Mutating an antibody against SdhE

The target was the FAD assembly factor SdhE from Gammaproteobacteria: MLELDLLLEPFVRQRYAQLDAQTQALYRRLLDCEDQQLFDWFLKKQPVPDTELAAMVGEIQLFQRERELNR

The starting antibody Fv, with heavy and light chains each numbered sequentially, was: VH: EVQLVQSGAEVKKPGESLKISCKGSGYTSTNYWDGWVRQMPGKGLEWMGIIYPGNSDTRYSPSFQGQVTISADKSISTAYLQWSSLKASDTAMYYCARSSLDAIFFHFWGQGTLVTVSS VL: DIVMTQSPDSLAVSLGERATINCKSSQSLSLEGMVVSLLAWYQQKPGQPPKLLIYWAYIRASGVPDRFSGSGSGTDFTLTISSLQAEDVAVYYCQQGINKRLTFGQGTKVEIK

All structures and binding effects described here were predicted by computer, and none was measured in a laboratory.

The first round changed light Val35, which rested against the target's Val57, to Pro. In the prediction, this seemed to leave affinity intact. The proline met the target's Ala54 and the binder shifted, losing hydrogen bonds to the target's Glu59 and Gln61 but gaining one to its Gln18. The trade may have evened out. The starting design remained the parent sequence, the best so far and the base for further mutations.

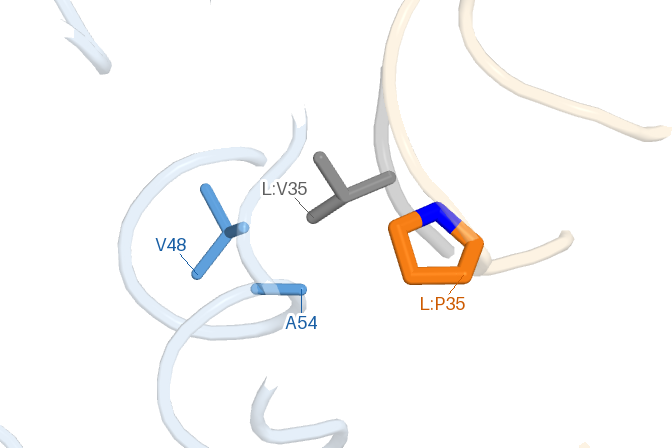
Light Val35 to Pro near the target's Val48 and Ala54, with the old side chain gray, the new one orange and target residues blue. Each close-up shows one of several predicted models, with close polar atoms joined by dashes; only those that persist from model to model count as bonds in the text.

Round two combined light Leu38 to Phe with light Asn99 to Ile. The leucine lay against the target's Leu62, while the asparagine had no lasting contact. The predicted consequence for complex formation was a large loss. The variant could not be placed reliably on the target. A ring may have been too bulky beside Leu62, though either mutation could have been responsible.

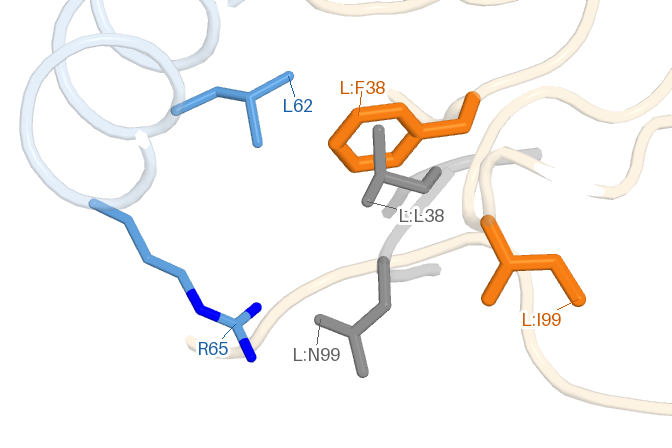
Light Leu38 to Phe and Asn99 to Ile, with the target's Leu62 and Arg65.

Next came heavy Ser29 to Glu and light Gly33 to Arg. The serine grazed the target's Gln18, and the glycine made a backbone hydrogen bond to its Gln61. By the model's reckoning, this variant was a far weaker binder than the parent sequence. No dependable pose emerged. One possibility is that arginine's positive charge sat badly near the target's Lys44 and Lys45.

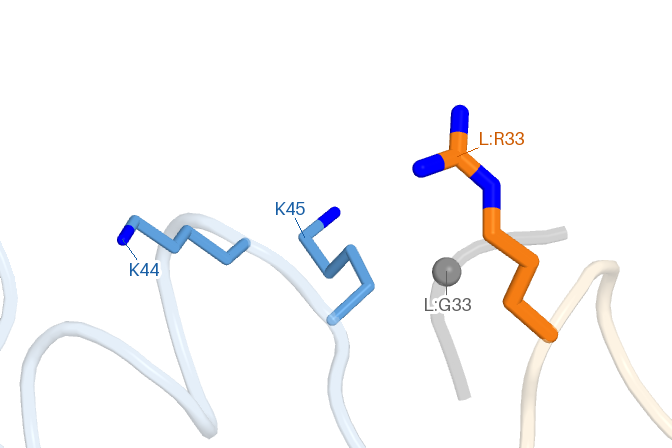
Light Gly33 to Arg, overlaid on the earlier pose with the target's Lys44 and Lys45.

In round four, the binder was changed by light Tyr58 to Phe, at a residue that only brushed the target's Thr51. What followed for predicted binding was enhancement, and the variant became the parent sequence. Phenylalanine settled against the target's Thr51 and Glu52, and the shifted pose let heavy Tyr52 and Ser100 hydrogen-bond to its Arg15. Without its hydroxyl, the ring may have packed more easily.

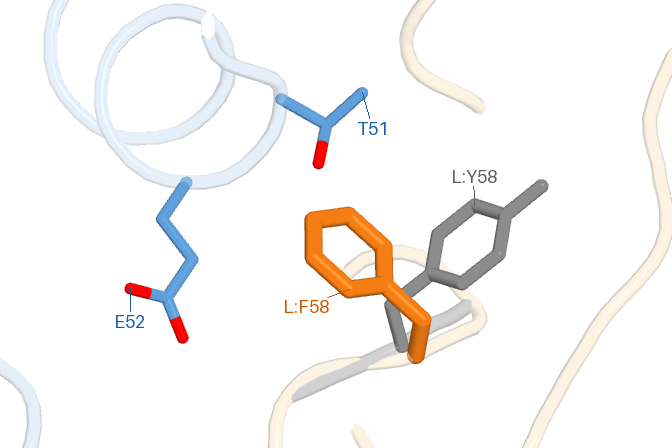
Light Tyr58 to Phe beside the target's Thr51 and Glu52.

Round five paired heavy Asp102 to Gly with light Val36 to Tyr. The aspartate formed a salt bridge with the target's Arg15 but also lay close to its negatively charged Glu66. The valine touched the target's Ala54 and Ala55. The mutant showed enhanced binding in the prediction, and both mutations were kept.

The pose moved again. Heavy Gly102 made a backbone hydrogen bond to the target's Glu59, while light Tyr36 reached the backbone of its Val48 with a hydrogen bond and lay against its Ala54 and Val57. Relief of charge repulsion, the tyrosine's longer reach, or both may have outweighed the lost salt bridge.

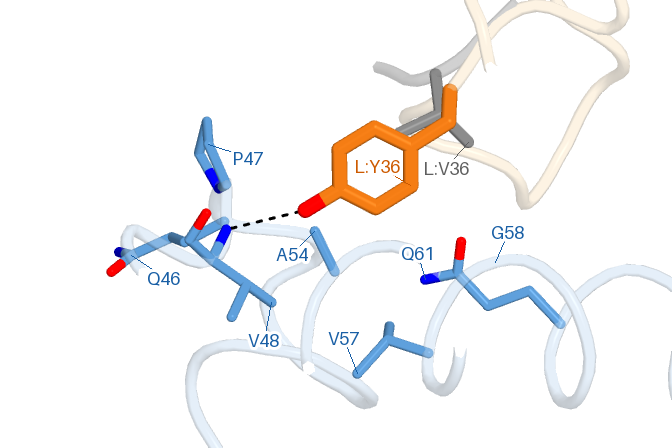
Light Val36 to Tyr among the target's Val48, Ala54 and Val57.

Round six changed heavy Ala103, whose backbone hydrogen-bonded to the target's Glu59, to Tyr. This seemed to diminish modelled affinity sharply. The complex could not be placed with confidence. With its backbone so near the target helix, this position probably had no room for a large side chain.

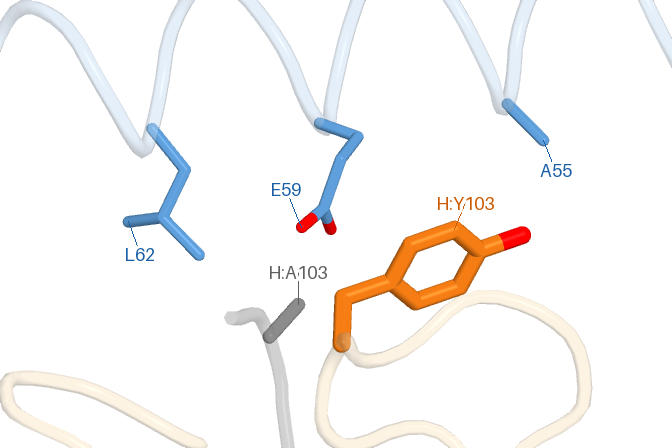
Heavy Ala103 to Tyr, with the target's Ala55, Glu59 and Leu62.

Heavy Ser29 to Lys followed. The serine now hydrogen-bonded to the backbone of the target's Gln18 and touched its Asp20. The mutation made essentially no difference to predicted complex formation and was not kept. Lysine stayed against Asp20 but lost the hydrogen bond and formed no salt bridge, suggesting that the bond was dispensable.

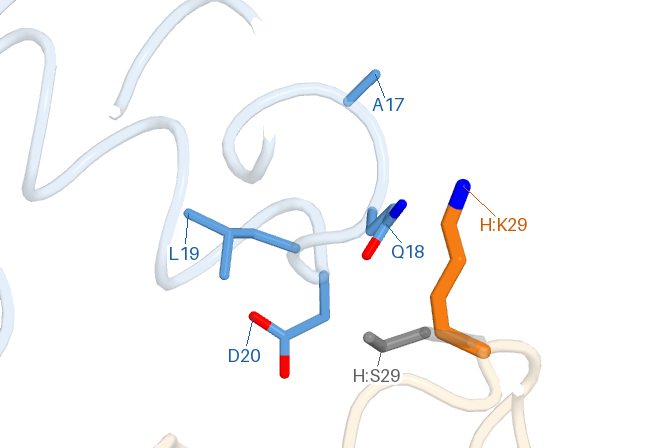
Heavy Ser29 to Lys beside the target's Gln18 and Asp20.

Round eight combined heavy Ala103 to Leu with light Phe58 to Gly. The alanine held its backbone bond to the target's Glu59, and the phenylalanine by now only skimmed the target's Thr51 and Ala54. The model judged this a much weaker binder than the parent sequence. It gave no trustworthy pose. Crowding at heavy 103 would fit the tyrosine result, though losing the ring could also have mattered.

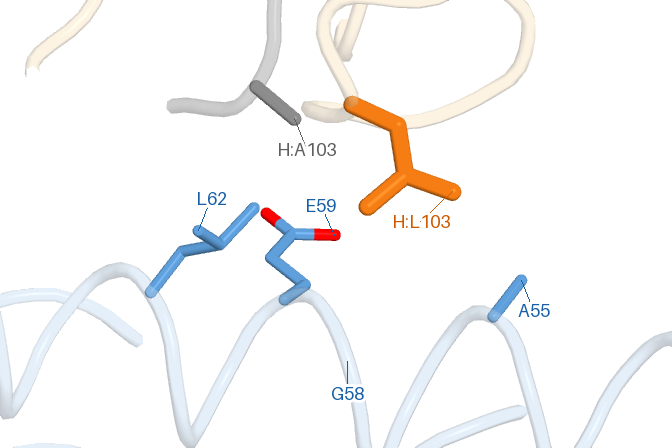
Heavy Ala103 to Leu, with the target's Ala55, Gly58, Glu59 and Leu62.

Round nine introduced light Tyr36 to Leu and light Phe58 to Ser. The tyrosine bonded to the target's Val48 backbone and touched its Ala54 and Val57, while the phenylalanine made only glancing contact. What followed was an impairment of predicted binding. Leucine scarcely reached the target, and serine had no stable contact. The tyrosine's lost hydrogen bond and packing were a plausible cause, though not tested separately.

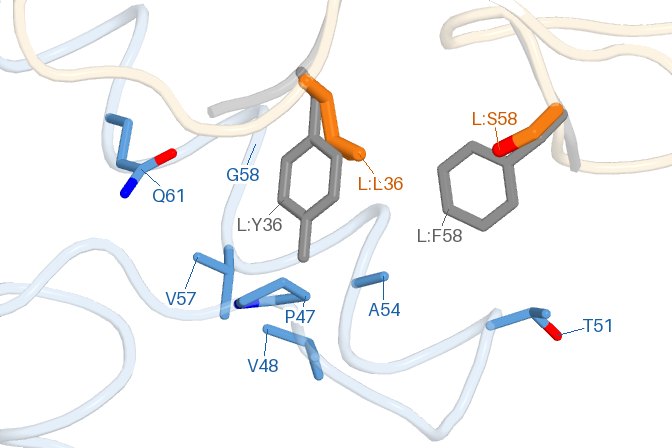
Light Tyr36 to Leu and Phe58 to Ser, with the target's Val48, Thr51, Ala54 and Val57.

Round ten brought heavy Leu101 to Ile and light Val35 to Thr. The leucine lay on the target's Glu59. The valine touched the target's Lys45 and made a backbone hydrogen bond to its Gln61. The mutant's computed binding was greatly enhanced, and it became the parent sequence.

Heavy Ile101 packed against the target's Arg15 and Gln18, and heavy Asn31 gained a hydrogen bond to the Gln18 backbone. Light Thr35 kept its backbone bond to Gln61 and added a side-chain one, as it has valine's shape but carries a hydroxyl. Either mutation, or both, could have driven the gain.

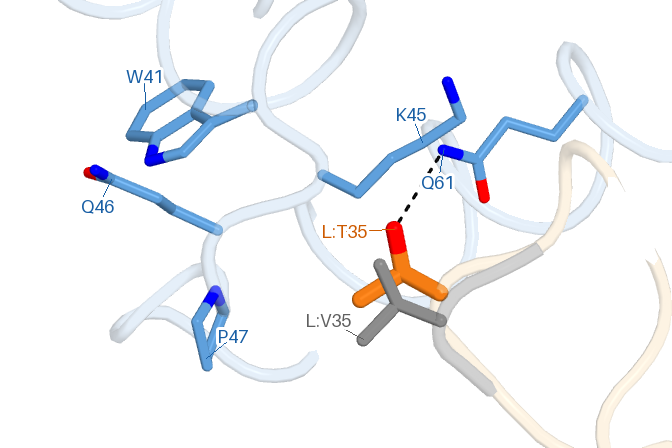
Light Val35 to Thr near the target's Trp41, Lys45 and Gln61.

Round eleven changed heavy Gly102, now barely in contact with the target's Arg15, Glu59 and Leu62, to Lys. In the model, this seemed to reduce affinity severely. Lysine made a salt bridge with the target's Glu66 and lay along its Glu59 and Leu62, but the binder took a different pose. Accommodating the long side chain probably cost more than the charge pair returned.

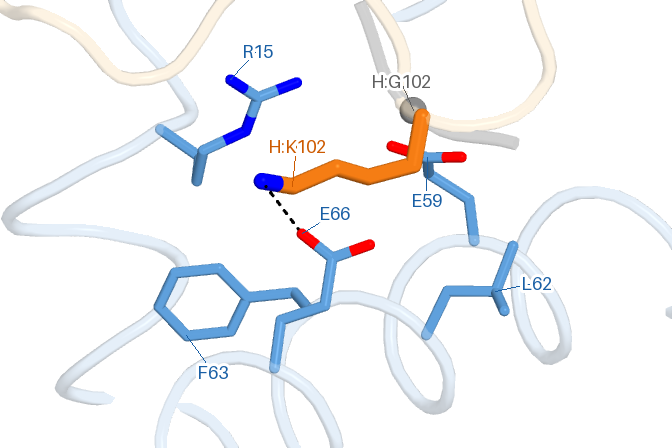
Heavy Gly102 to Lys among the target's Arg15, Glu59, Leu62 and Glu66.

In round twelve, light Leu31 and light Leu38, which rested on the target's Arg65 and Leu62 respectively, both became Gly. The expected consequence for complex formation was a loss. Both contacts largely vanished, as did the backbone bond from light Glu32 to Arg65. The leucines had probably supplied useful nonpolar cover, and glycines may also have loosened their loop.

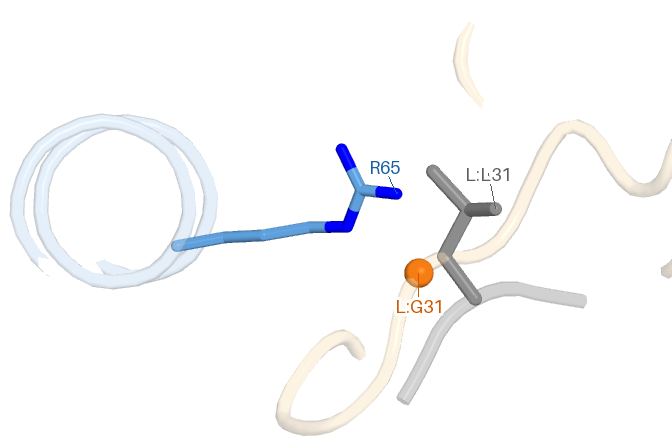
Light Leu31 to Gly beside the target's Arg65.

Round thirteen changed light Asn99, which had no persistent target contact, to Ser. By the model's reckoning, the variant was about as good a binder as the parent sequence, which stayed in place. Serine made no lasting contact either, so the target likely had little to distinguish between these small polar residues.

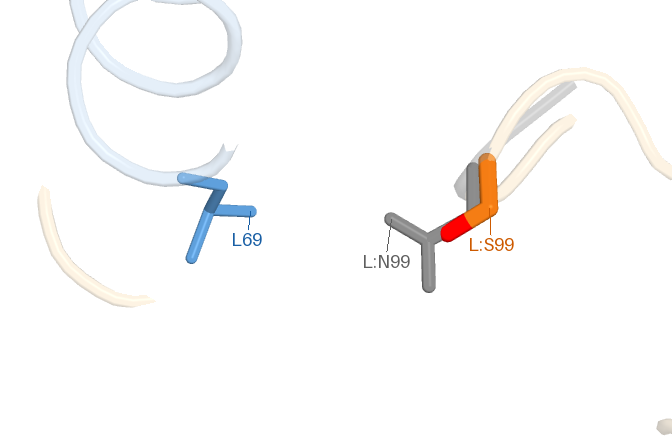
Light Asn99 to Ser, with the target's Leu69.

The binder was next changed by heavy Asn55 to Asp and light Thr35 back to Val. The asparagine had no regular contact, while the threonine hydrogen-bonded to the target's Gln61. Predicted binding was badly impaired. The side-chain bond to Gln61 disappeared, and light Glu32 and Met34 lost hold of the target's Arg65. This supported a role for the threonine hydroxyl, although the aspartate, still out of contact, added a charge that could have contributed.

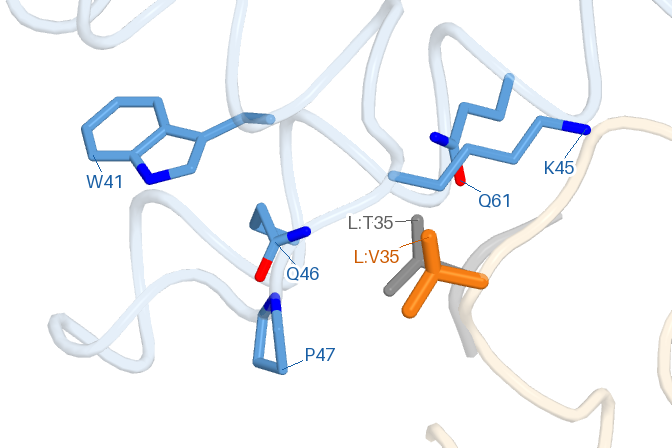
Light Thr35 to Val near the target's Lys45 and Gln61.

Round fifteen tried Thr in place of heavy Gly102, which lightly touched the target's Arg15, Glu59 and Leu62. The mutant's predicted binding was diminished. Threonine hydrogen-bonded to Arg15 and Glu59 and packed against the target's Leu62 and Phe63, but light Trp56 lost the target's Glu59 and light Ile59 lost its Thr51. As with lysine, a side chain here may have disturbed the fit elsewhere.

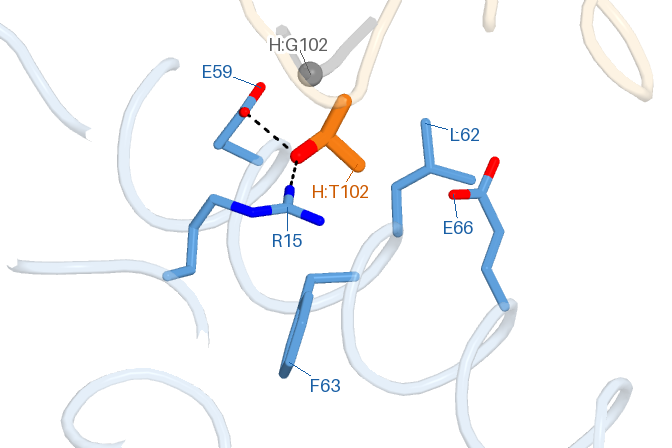
Heavy Gly102 to Thr among the target's Arg15, Glu59, Leu62 and Phe63.

Round sixteen paired light Met34 to Thr with light Tyr36 to Ser. The methionine spanned the target's Gln61, Leu62 and Arg65, and the tyrosine bonded to its Val48 backbone and touched its Ala54. The pair seemed to lower computed affinity. Threonine touched only Gln61, serine hydrogen-bonded to that same residue, and light Thr35 lost its backbone bond to it. The shorter side chains apparently could not cover the same surface.

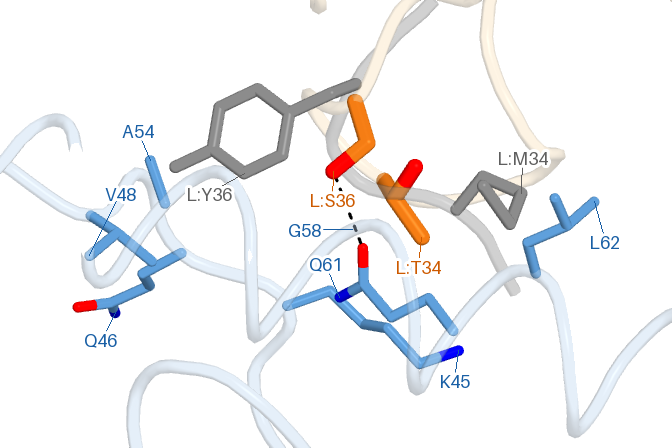
Light Met34 to Thr and Tyr36 to Ser, with the target's Val48, Ala54, Gln61 and Leu62.

The best design was the one from round ten, predicted to bind far better than the start and with a confidently modelled interface. It carried heavy Leu101 to Ile and Asp102 to Gly, along with light Val35 to Thr, Val36 to Tyr and Tyr58 to Phe.

Its sequence was: VH: EVQLVQSGAEVKKPGESLKISCKGSGYTSTNYWDGWVRQMPGKGLEWMGIIYPGNSDTRYSPSFQGQVTISADKSISTAYLQWSSLKASDTAMYYCARSSIGAIFFHFWGQGTLVTVSS VL: DIVMTQSPDSLAVSLGERATINCKSSQSLSLEGMTYSLLAWYQQKPGQPPKLLIYWAFIRASGVPDRFSGSGSGTDFTLTISSLQAEDVAVYYCQQGINKRLTFGQGTKVEIK

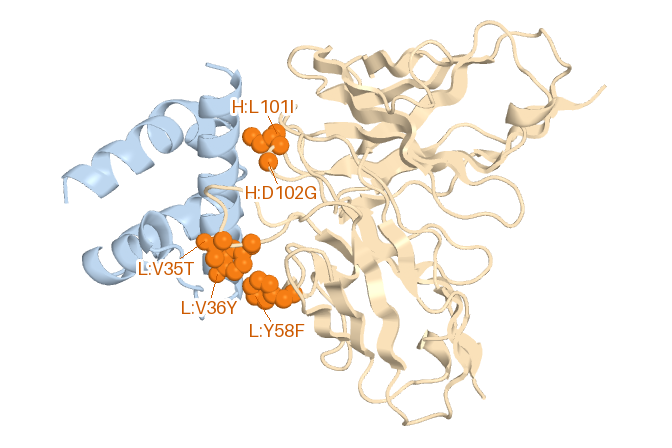
The whole final complex, with the target pale blue, the binder pale orange and side chains that differ from the start as orange spheres.

The predictions favored a light chain that covered the target's helical face from Thr51 to Glu66. Light Leu31, Met34 and Leu38 supplied nonpolar side chains around the target's Leu62 and Arg65, light Trp56 and Ile59 covered its Ala55, and light Lys100 paired with its Glu66. The preferred polar contacts came from a small hydroxyl side chain at light 35, for the target's Gln61, and a tyrosine at light 36, for its Val48 backbone. At light 58, Phe was favored over Tyr.

On the heavy chain, the predictions favored Ile101 and Asn31 against the target's Arg15 and Gln18 region, followed by a compact Gly102 and Ala103 beside its Glu59. The changes to avoid were larger side chains at heavy 102 or 103, even ones offering new bonds, and, on the evidence of paired mutations, shortening the light-chain residues that reached the target.